# Designing a minibinder against a DhaL domain: a residue-by-residue account

The target is a DhaL domain-containing protein from Ditrysia, the group that holds most moths and butterflies; the sequence shown may be one domain of it. DhaL domains are best known as the nucleotide-binding part of dihydroxyacetone kinases.

Target sequence: MKKFSEAVINYITTSSLQFPSKVIWELSEIAEDDMGGTSGGIYSLGLAAAAQSLAGEKAIDILAWQRSLESALQAISKYGGAEPGDRTMLDTLHSALKALRSGLKGGDAKKALTETIVAAEKGAKATITMMAKAGRAAYVSSEHLREEDAGAHAAALWTRAILSKIIKELYA

The binder is a 68-residue helical minibinder.

Starting design: MTKRELALQLAFFNLIYVALPRPSLQQISPKTDEELREEKKEIARAFLEASGEYTEEEIEEILEEAFN

The two are predicted to dock like this:
Amino acid sequence: MKKFSEAVINYITTSSLQFPSKVIWELSEIAEDDMGGTSGGIYSLGLAAAAQSLAGEKAIDILAWQRSLESALQAISKYGGAEPGDRTMLDTLHSALKALRSGLKGGDAKKALTETIVAAEKGAKATITMMAKAGRAAYVSSEHLREEDAGAHAAALWTRAILSKIIKELYA
Amino acid sequence: MTKRELALQLAFFNLIYVALPRPSLQQISPKTDEELREEKKEIARAFLEASGEYTEEEIEEILEEAFN
């Protein structure tokens, strides 16, 4: 959609991108106003909660980002009415959060991030056999039950994209 | 979800990577202005391509004007 693309381009070209909480907040507004669909509303809820969590941090380290993800998932669940197991992006991101939290206790950041990527993909694959909460009253064909939820799939892909770049930069 | 929509979401979320503070590990340097500009340009290109609303020539004109 041209409007969404223009909003993102305008933001990229006019902003310093130096303050993580502000960046995440601005992304929440772009998602709400211009991304559209159910995804835009859900991402906006999560990104806004993540931004507020980051704004409260004294230092933006990897644990600050873990807490921001936790806040995002809580907001999506509370205001979006979804839980893990309902065949949504939460299945991906909740699986990712669990792996990230567990891996960071181990002290090996590269391993923790690598395991988080795998967990996100496993979470997305798990949606193949789930029944959508929002569509429980509606019939869902068996062909649809053989594919990952589209939102869960997308979340696994951008999780891999972000974390792969971080891993490369940390261990180049 | 369409292939175009997926590409737009991937490019959108890459902004989180650009906004990440670089780890303060001993040998990791901050991004130069040129490196940051190139990362922004790459994301903008991905958005314009995924939109399907611009020719390659139009995309190059937009990027040149916005990022020099």

The site is mostly helical and mostly greasy. One side is built from the target's N-terminal helices, including F4, V8, I12, P20, V23, I24 and L27. The other is its C-terminal stretch, including A154, L157, W158, I162, I166 and L170. Y43, L47 and W65 add to the floor, while K2, D34, K165 and E169 supply charge. The binder's helix 1 lies along this surface and does most of the work, helped by helix 2 through K40, F47 and L48.

All structures and all rankings here, up, down or unchanged, are computed estimates, not measurements.

## 1. P21I, L25N and E53D

Three substitutions open the series. On helix 1, the binder's P21 packs against the target's P20, I60 and W65. L25, in the following loop, touches L170. E53, in a later loop, contacts K2 and hydrogen-bonds to its backbone.

The variant ranks higher than the starting design and becomes the current lead, carrying all three changes. I21 now reaches L170, N25 has no lasting target contact, and D53 still packs on K2. D53 keeps the negative charge beside a lysine, which probably helps preserve that contact, but the gain cannot be assigned to any one substitution.

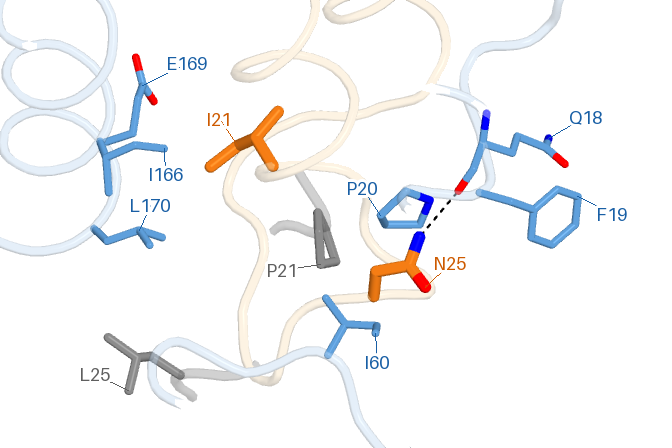
P21I and L25N in close-up, with the old side chains in gray, the new ones in orange and target residues, including P20, I60, I166 and L170, in blue. Each close-up shows one of several predicted models, with close polar atoms joined by dashes; a bond that most other predictions lack is treated as absent in the text.

## 2. F13H

F13 sits mid-helix 1, its ring against the target's Y43 and W158. This single substitution puts a smaller, more polar ring there.

By the score, the variant is inferior to the current lead, which stays in place. The model gives no reliable placement for the complex, so H13's contacts cannot be read. Histidine is still aromatic, so the likely loss is in greasy bulk.

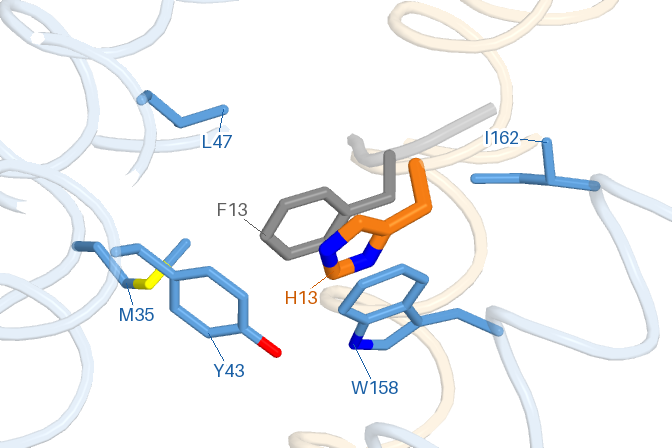
F13H in close-up, with the target's M35, Y43, L47, W158 and I162.

## 3. R4Y and F47Q

R4, near the start of helix 1, only grazes the target's M1. F47, on helix 2, is more buried, packing on F4, S5 and V8. The variant changes both, to tyrosine and glutamine.

The predicted effect is strongly negative, and the lead is unchanged. No trustworthy pose emerges. Placing a polar amide where a phenylalanine met F4 and V8 is a plausible cause, though R4Y was altered too and may share the blame.

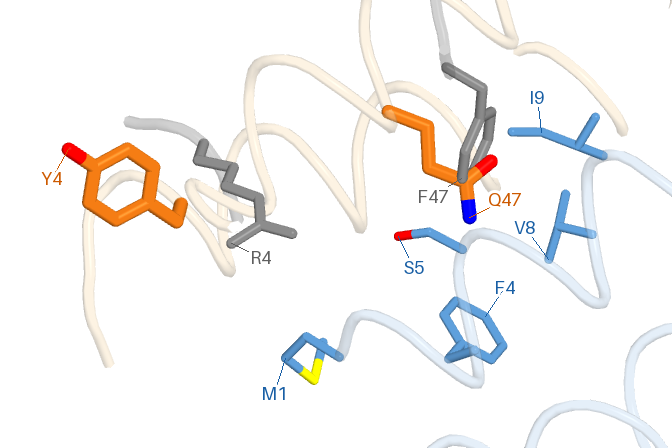
R4Y and F47Q in close-up, with the target's M1, F4, S5, V8 and I9.

## 4. Y17K

Y17 lies on helix 1 against the target's K165 and I166. Here a lysine takes its place.

This variant ranks lower, and the current lead remains. K17 packs on I162 and K165, and I21 moves from L170 to K165. The lysine puts a positive charge beside another, which probably costs more than its flexible chain recovers.

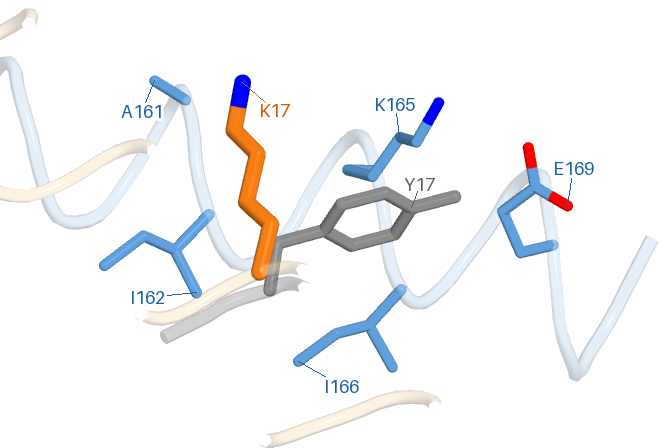
Y17K in close-up, with the target's A161, I162, K165, I166 and E169.

## 5. R22K

R22, toward the end of helix 1, hydrogen-bonds to the backbone of the target's S16 and packs on L17 and Q18. The substitution is conservative in charge, arginine to lysine.

Even so, the variant is far inferior by the score, and R22 stays. The complex is no longer placed with confidence. Since the positive charge is kept, charge alone cannot explain the value of arginine; its larger, multiply hydrogen-bonding head group may matter.

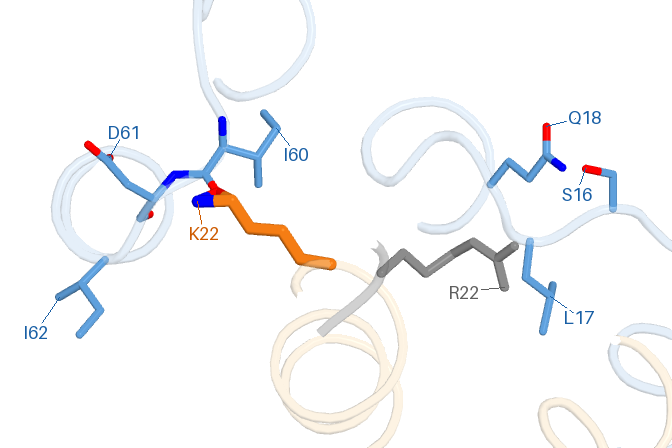
R22K in close-up, with the target's S16, L17, Q18, I60, D61 and I62.

## 6. L6G, A19I and E39Q

L6 packs on the target's A154 and L157, A19 on P20 and V23, both from helix 1. On helix 2, E39 forms a salt bridge with K165. The variant removes a side chain, enlarges another and neutralizes a third.

It ranks lower than the current lead, which is kept. G6 only just reaches A154, I19 keeps V23 but not P20, and Q39 has no stable target contact. Lost greasy surface and a lost charge pair both fit the result, but the three effects are not separated.

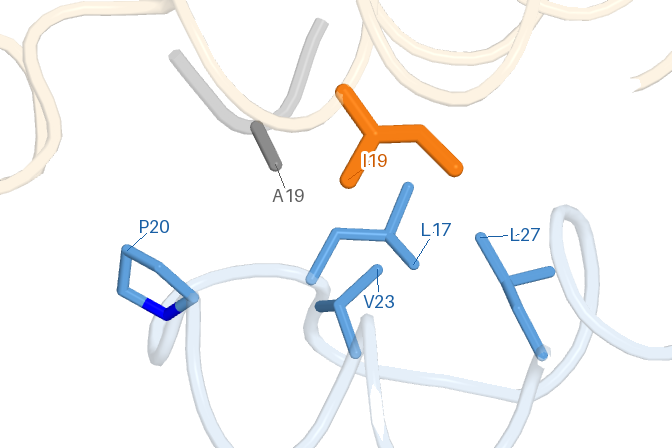
A19I in close-up, with the target's L17, P20, V23 and L27.

## 7. L20V

L20 faces the target's W65 and I166 from helix 1. The substitution trims it to valine, still greasy but shorter and branched close to the backbone.

The predicted effect is positive and large: this variant becomes the current lead, with V20 carried forward. The binder shifts on the surface, and V20 now packs on P20, V23, I24 and W65. Q9 gains a hydrogen bond to S39 and contact with Y43, while F13 picks up I162. The smaller side chain probably allows a closer fit here.

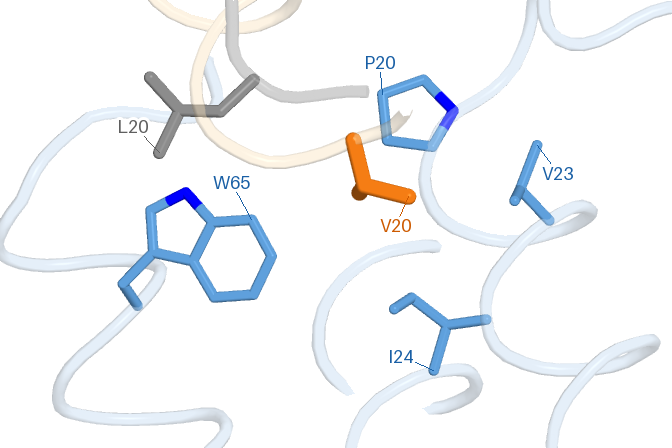
L20V in close-up, the old binder laid onto the new pose, with the target's P20, V23, I24 and W65.

## 8. Q9H and F47L

In the shifted pose, Q9 hydrogen-bonds to the target's S39 and Y43 and packs on Y43. F47 packs on F4, S5 and V8, with its backbone hydrogen-bonded to S5. Histidine and leucine replace them.

The pair is superior by the score, and both changes enter the current lead. H9 packs on M35 and Y43 and keeps a hydrogen bond to Y43. L47 retains S5, V8 and the backbone bond, but gives up F4. Histidine can both stack and hydrogen-bond beside a tyrosine, a likely advantage, although the two substitutions are not tested apart.

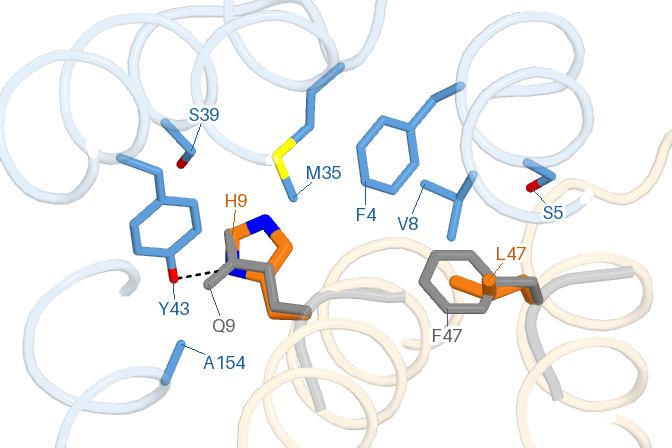
Q9H and F47L in close-up, with the target's F4, S5, V8, M35, S39, Y43 and A154.

## 9. L8R and F12W

L8 packs on the target's M1 and F4; F12, one turn further along helix 1, packs on F4, L27 and L47. The variant introduces a charge at the first position and a larger ring at the second.

It ranks far lower, so L8 and F12 remain. Yet R8 gains a salt bridge with D34, and W12 touches more residues than F12 did, among them V8, I30, A31 and M35. The contact lists do not explain the drop; an oversized ring at position 12 is one possibility.

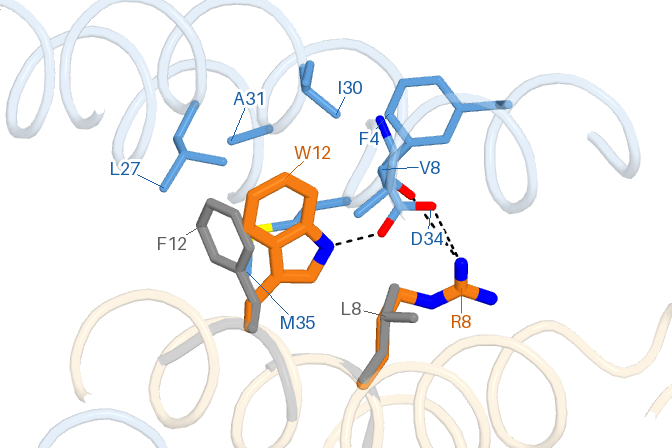
L8R and F12W in close-up, with the target's F4, V8, L27, I30, A31, D34 and M35.

## 10. V20Y

Position 20 returns, now as the valine packed among the target's P20, V23, I24 and W65. Tyrosine is the replacement.

The predicted effect is heavily negative, and V20 is retained. The modelled complex loses its dependable pose. Tyrosine is much bulkier than valine and carries a polar hydroxyl, so it probably cannot be accommodated in the same place.

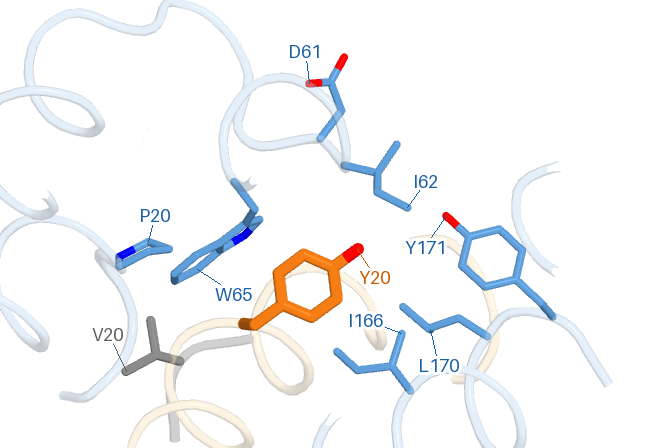
V20Y in close-up, with the target's P20, D61, I62, W65, I166, L170 and Y171.

## 11. H9E, Q27A and L47Y

H9 packs on the target's M35 and Y43 and hydrogen-bonds to Y43. Q27, in the loop after helix 1, has only marginal contact with L170. L47 packs on S5 and V8. All three change at once.

This variant falls far below the current lead, which does not change. E9 keeps the Y43 hydrogen bond but loses M35, A27 touches nothing consistently, and Y47 regains F4. An acid is a poorer neighbor for greasy M35, a likely part of the cost.

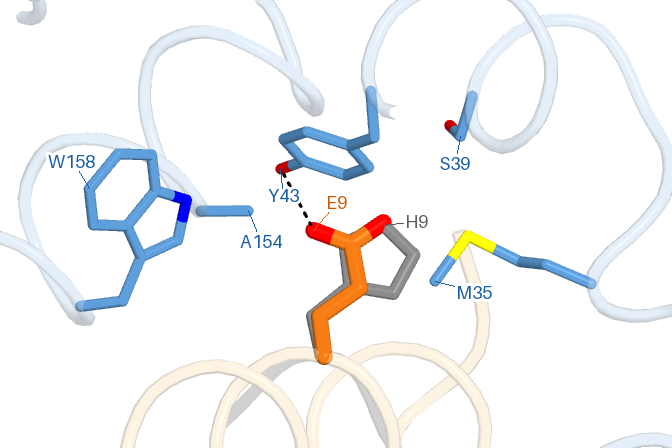
H9E in close-up, with the target's M35, S39, Y43, A154 and W158.

## 12. I16S and Y17L

These neighbors on helix 1 face different parts of the site. I16 packs on the target's I24 and L47; Y17 packs on I162, K165 and I166. Serine and leucine replace them.

By the score the variant is far inferior, leaving both original residues in the lead. The complex has no reliable predicted pose. Serine offers little greasy surface for I24 and L47, which may account for much of the loss, but Y17L cannot be judged separately.

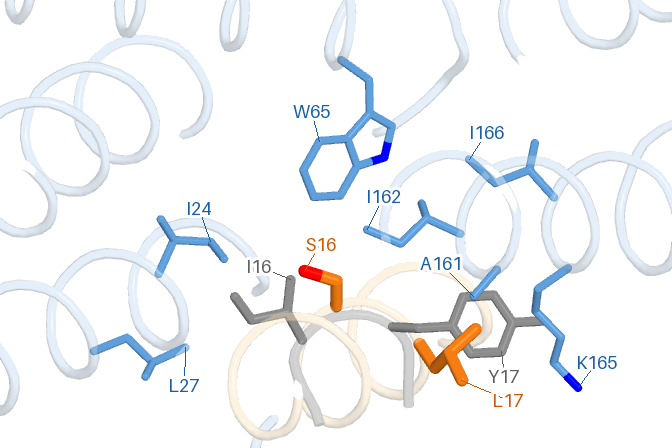
I16S and Y17L in close-up, with the target's I24, L27, W65, A161, I162, K165 and I166.

## 13. H9E and L47Y

This variant repeats two earlier substitutions without the change at Q27. The residues replaced are again H9, against the target's M35 and Y43, and L47, against S5 and V8.

It too ranks far lower, and H9 and L47 stay. The drop therefore does not need Q27A. E9 hydrogen-bonds to S39 and Y43, and Y47 spreads over F4, S5, V8 and I9, so polar bonds and extra contacts do not rescue the pair. Loss of the M35 contact is again a possible factor.

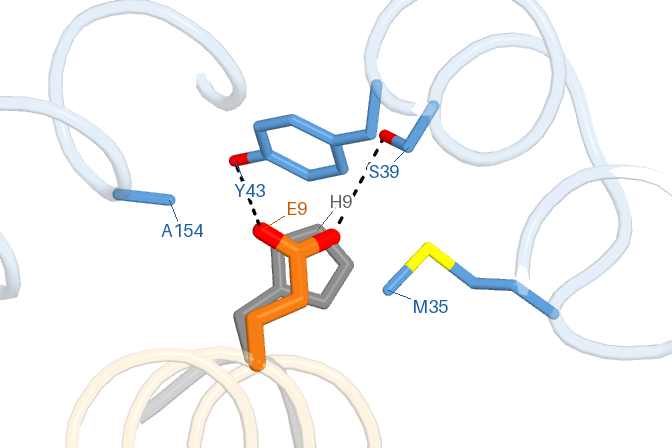
H9E in close-up, with the target's M35, S39, Y43 and A154.

## 14. F12Q, I21M and Q27I

F12 packs on the target's F4, L27 and L47, and I21 on W65 and I162. Q27 remains on the fringe near L170. They become glutamine, methionine and isoleucine.

The predicted effect is negative and large; the current lead holds. No confident arrangement survives. A polar side chain in F12's greasy surroundings is the simplest suspect, though the other two changes are not excluded.

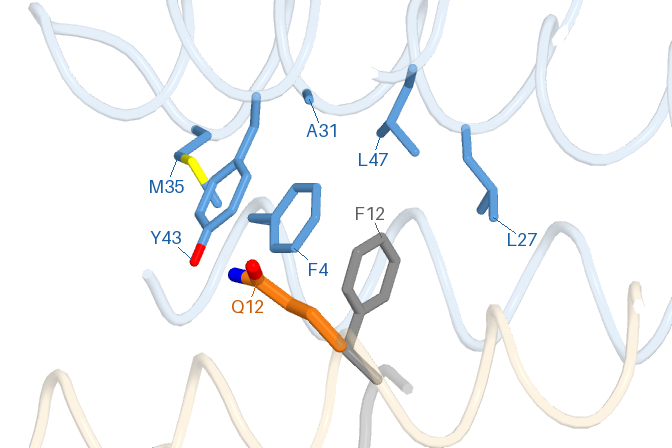
F12Q in close-up, with the target's F4, L27, A31, M35, Y43 and L47.

## 15. E5W, L8Y and Q27Y

E5 makes only slight contact with the target's M1, L8 packs on M1 and F4, and Q27 is still peripheral. This variant places an aromatic residue at each position.

It ranks far below the current lead, so none is adopted. W5 packs on A150 and A154, and Y8 adds M35 to its contacts, while Y27 stays marginal. However, H9 loses both M35 and its hydrogen bond to Y43. The added bulk may disturb that neighboring contact.

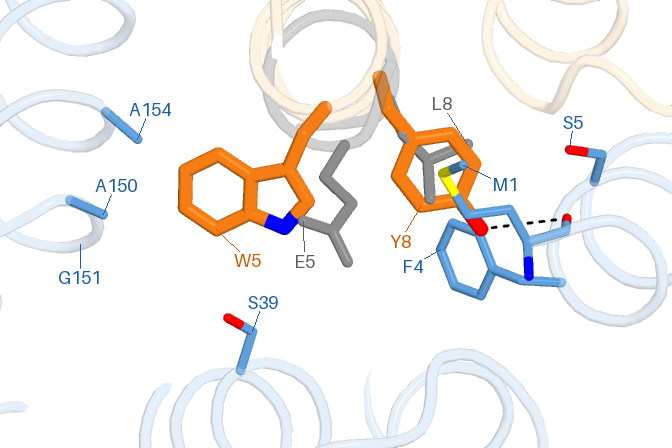
E5W and L8Y in close-up, with the target's M1, F4, S5, S39, A150, G151 and A154.

## 16. Y17E, I21W and I28Y

Y17 packs on the target's I162, K165 and I166; I21 packs on W65 and I162; I28, in the loop, packs on E169 and L170. Glutamate, tryptophan and tyrosine come in together.

The variant is far inferior by the score, and the lead is untouched. E17 keeps K165 but sits near E169, a like charge. W21 has no steady target contact, and Y28 keeps only L170. Repulsion at E169 and lost packing are both plausible contributors.

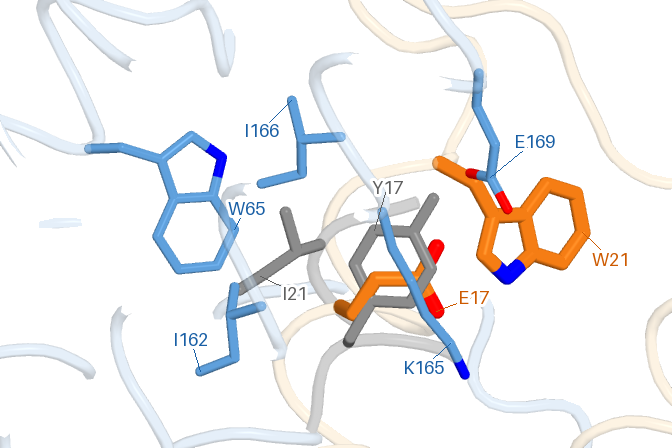
Y17E and I21W in close-up, with the target's W65, I162, K165, I166 and E169.

## 17. I21L

I21 is now changed alone, to leucine, against the same W65 and I162 of the target. The two side chains have the same atoms in a different branching pattern.

The predicted effect is nonetheless strongly negative, and I21 remains. L21 touches the same two residues, so the contacts give no explanation. Side-chain shape may matter, but that is only an inference.

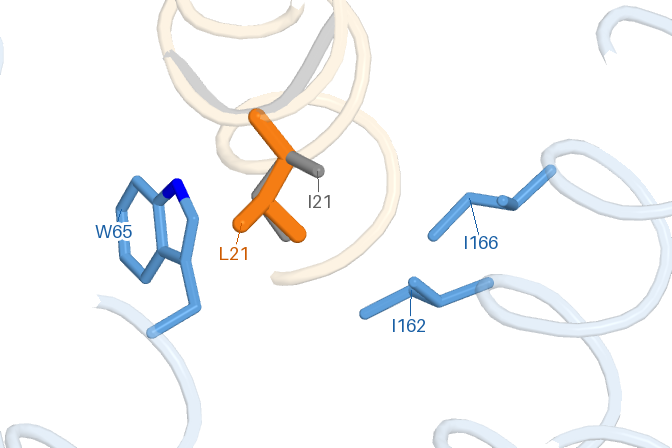
I21L in close-up, with the target's W65, I162 and I166.

## 18. A19G and Y54F

A19, on helix 1, just reaches the target's L17. Y54, in a loop, packs on K2 and hydrogen-bonds to E6. Each loses a small group: a methyl from A19, a hydroxyl from Y54.

The variant ranks far lower, and neither change is kept. G19 contacts L17 as slightly as before; F54 packs on K2 and E6 but no longer hydrogen-bonds. The missing hydroxyl may contribute, as may glycine's tendency to loosen a helix.

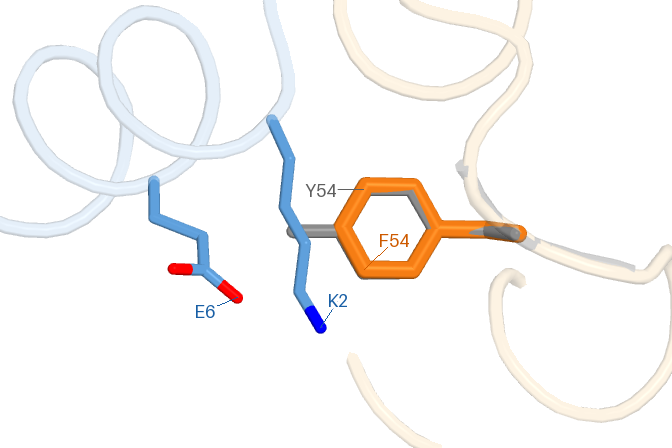
Y54F in close-up, with the target's K2 and E6.

## The final design and what this target wants

The best design is the variant from section 8. It carries P21I, L25N, E53D, L20V, Q9H and F47L, and its predicted rank is far above the start's.

Final design: MTKRELALHLAFFNLIYVAVIRPSNQQISPKTDEELREEKKEIARALLEASGDYTEEEIEEILEEAFN

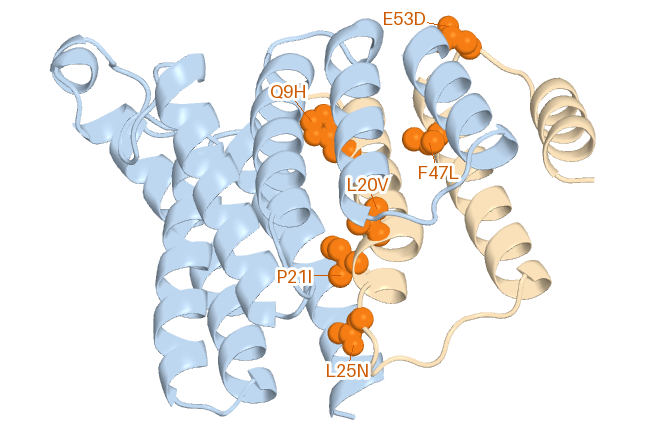
The whole final complex, with the target in pale blue, the binder in pale orange and the side chains that differ from the start as orange spheres.

The predictions favor a greasy helix 1 whose side chains are closely matched in size. Position 20 is the clearest case: valine beats leucine, and tyrosine fails, against P20, V23, I24 and W65. At position 21, isoleucine is favored over leucine, although their contacts look alike; methionine and tryptophan appear only in losing combinations. Phenylalanine is favored over histidine at 13. At 12 it is the safer choice, since glutamine and tryptophan each fail in company.

Polar groups pay where they have a partner and room. Tyrosine at 17 is favored over lysine beside K165, and the combinations with leucine or glutamate also fare badly. Arginine at 22 is not interchangeable with lysine. Histidine at 9 suits M35 and Y43 in the best design, whereas glutamate there fails twice, each time alongside L47Y. Position 47 seems to want a moderate greasy residue: leucine arrives in a winning pair, while glutamine and tyrosine occur only in losing sets.

At the edges the evidence is thinner. D53 near K2, the Y54 hydroxyl near E6 and E39 opposite K165 look worth keeping, but none is isolated. K40, bonded to the backbone of I12, is never varied.

What the predictions advise against is polar replacement of buried greasy residues, like charges near K165 or E169, and bulk added merely to gain contacts. Several variants touch more of the target and still rank far lower, so fit appears to matter more than reach.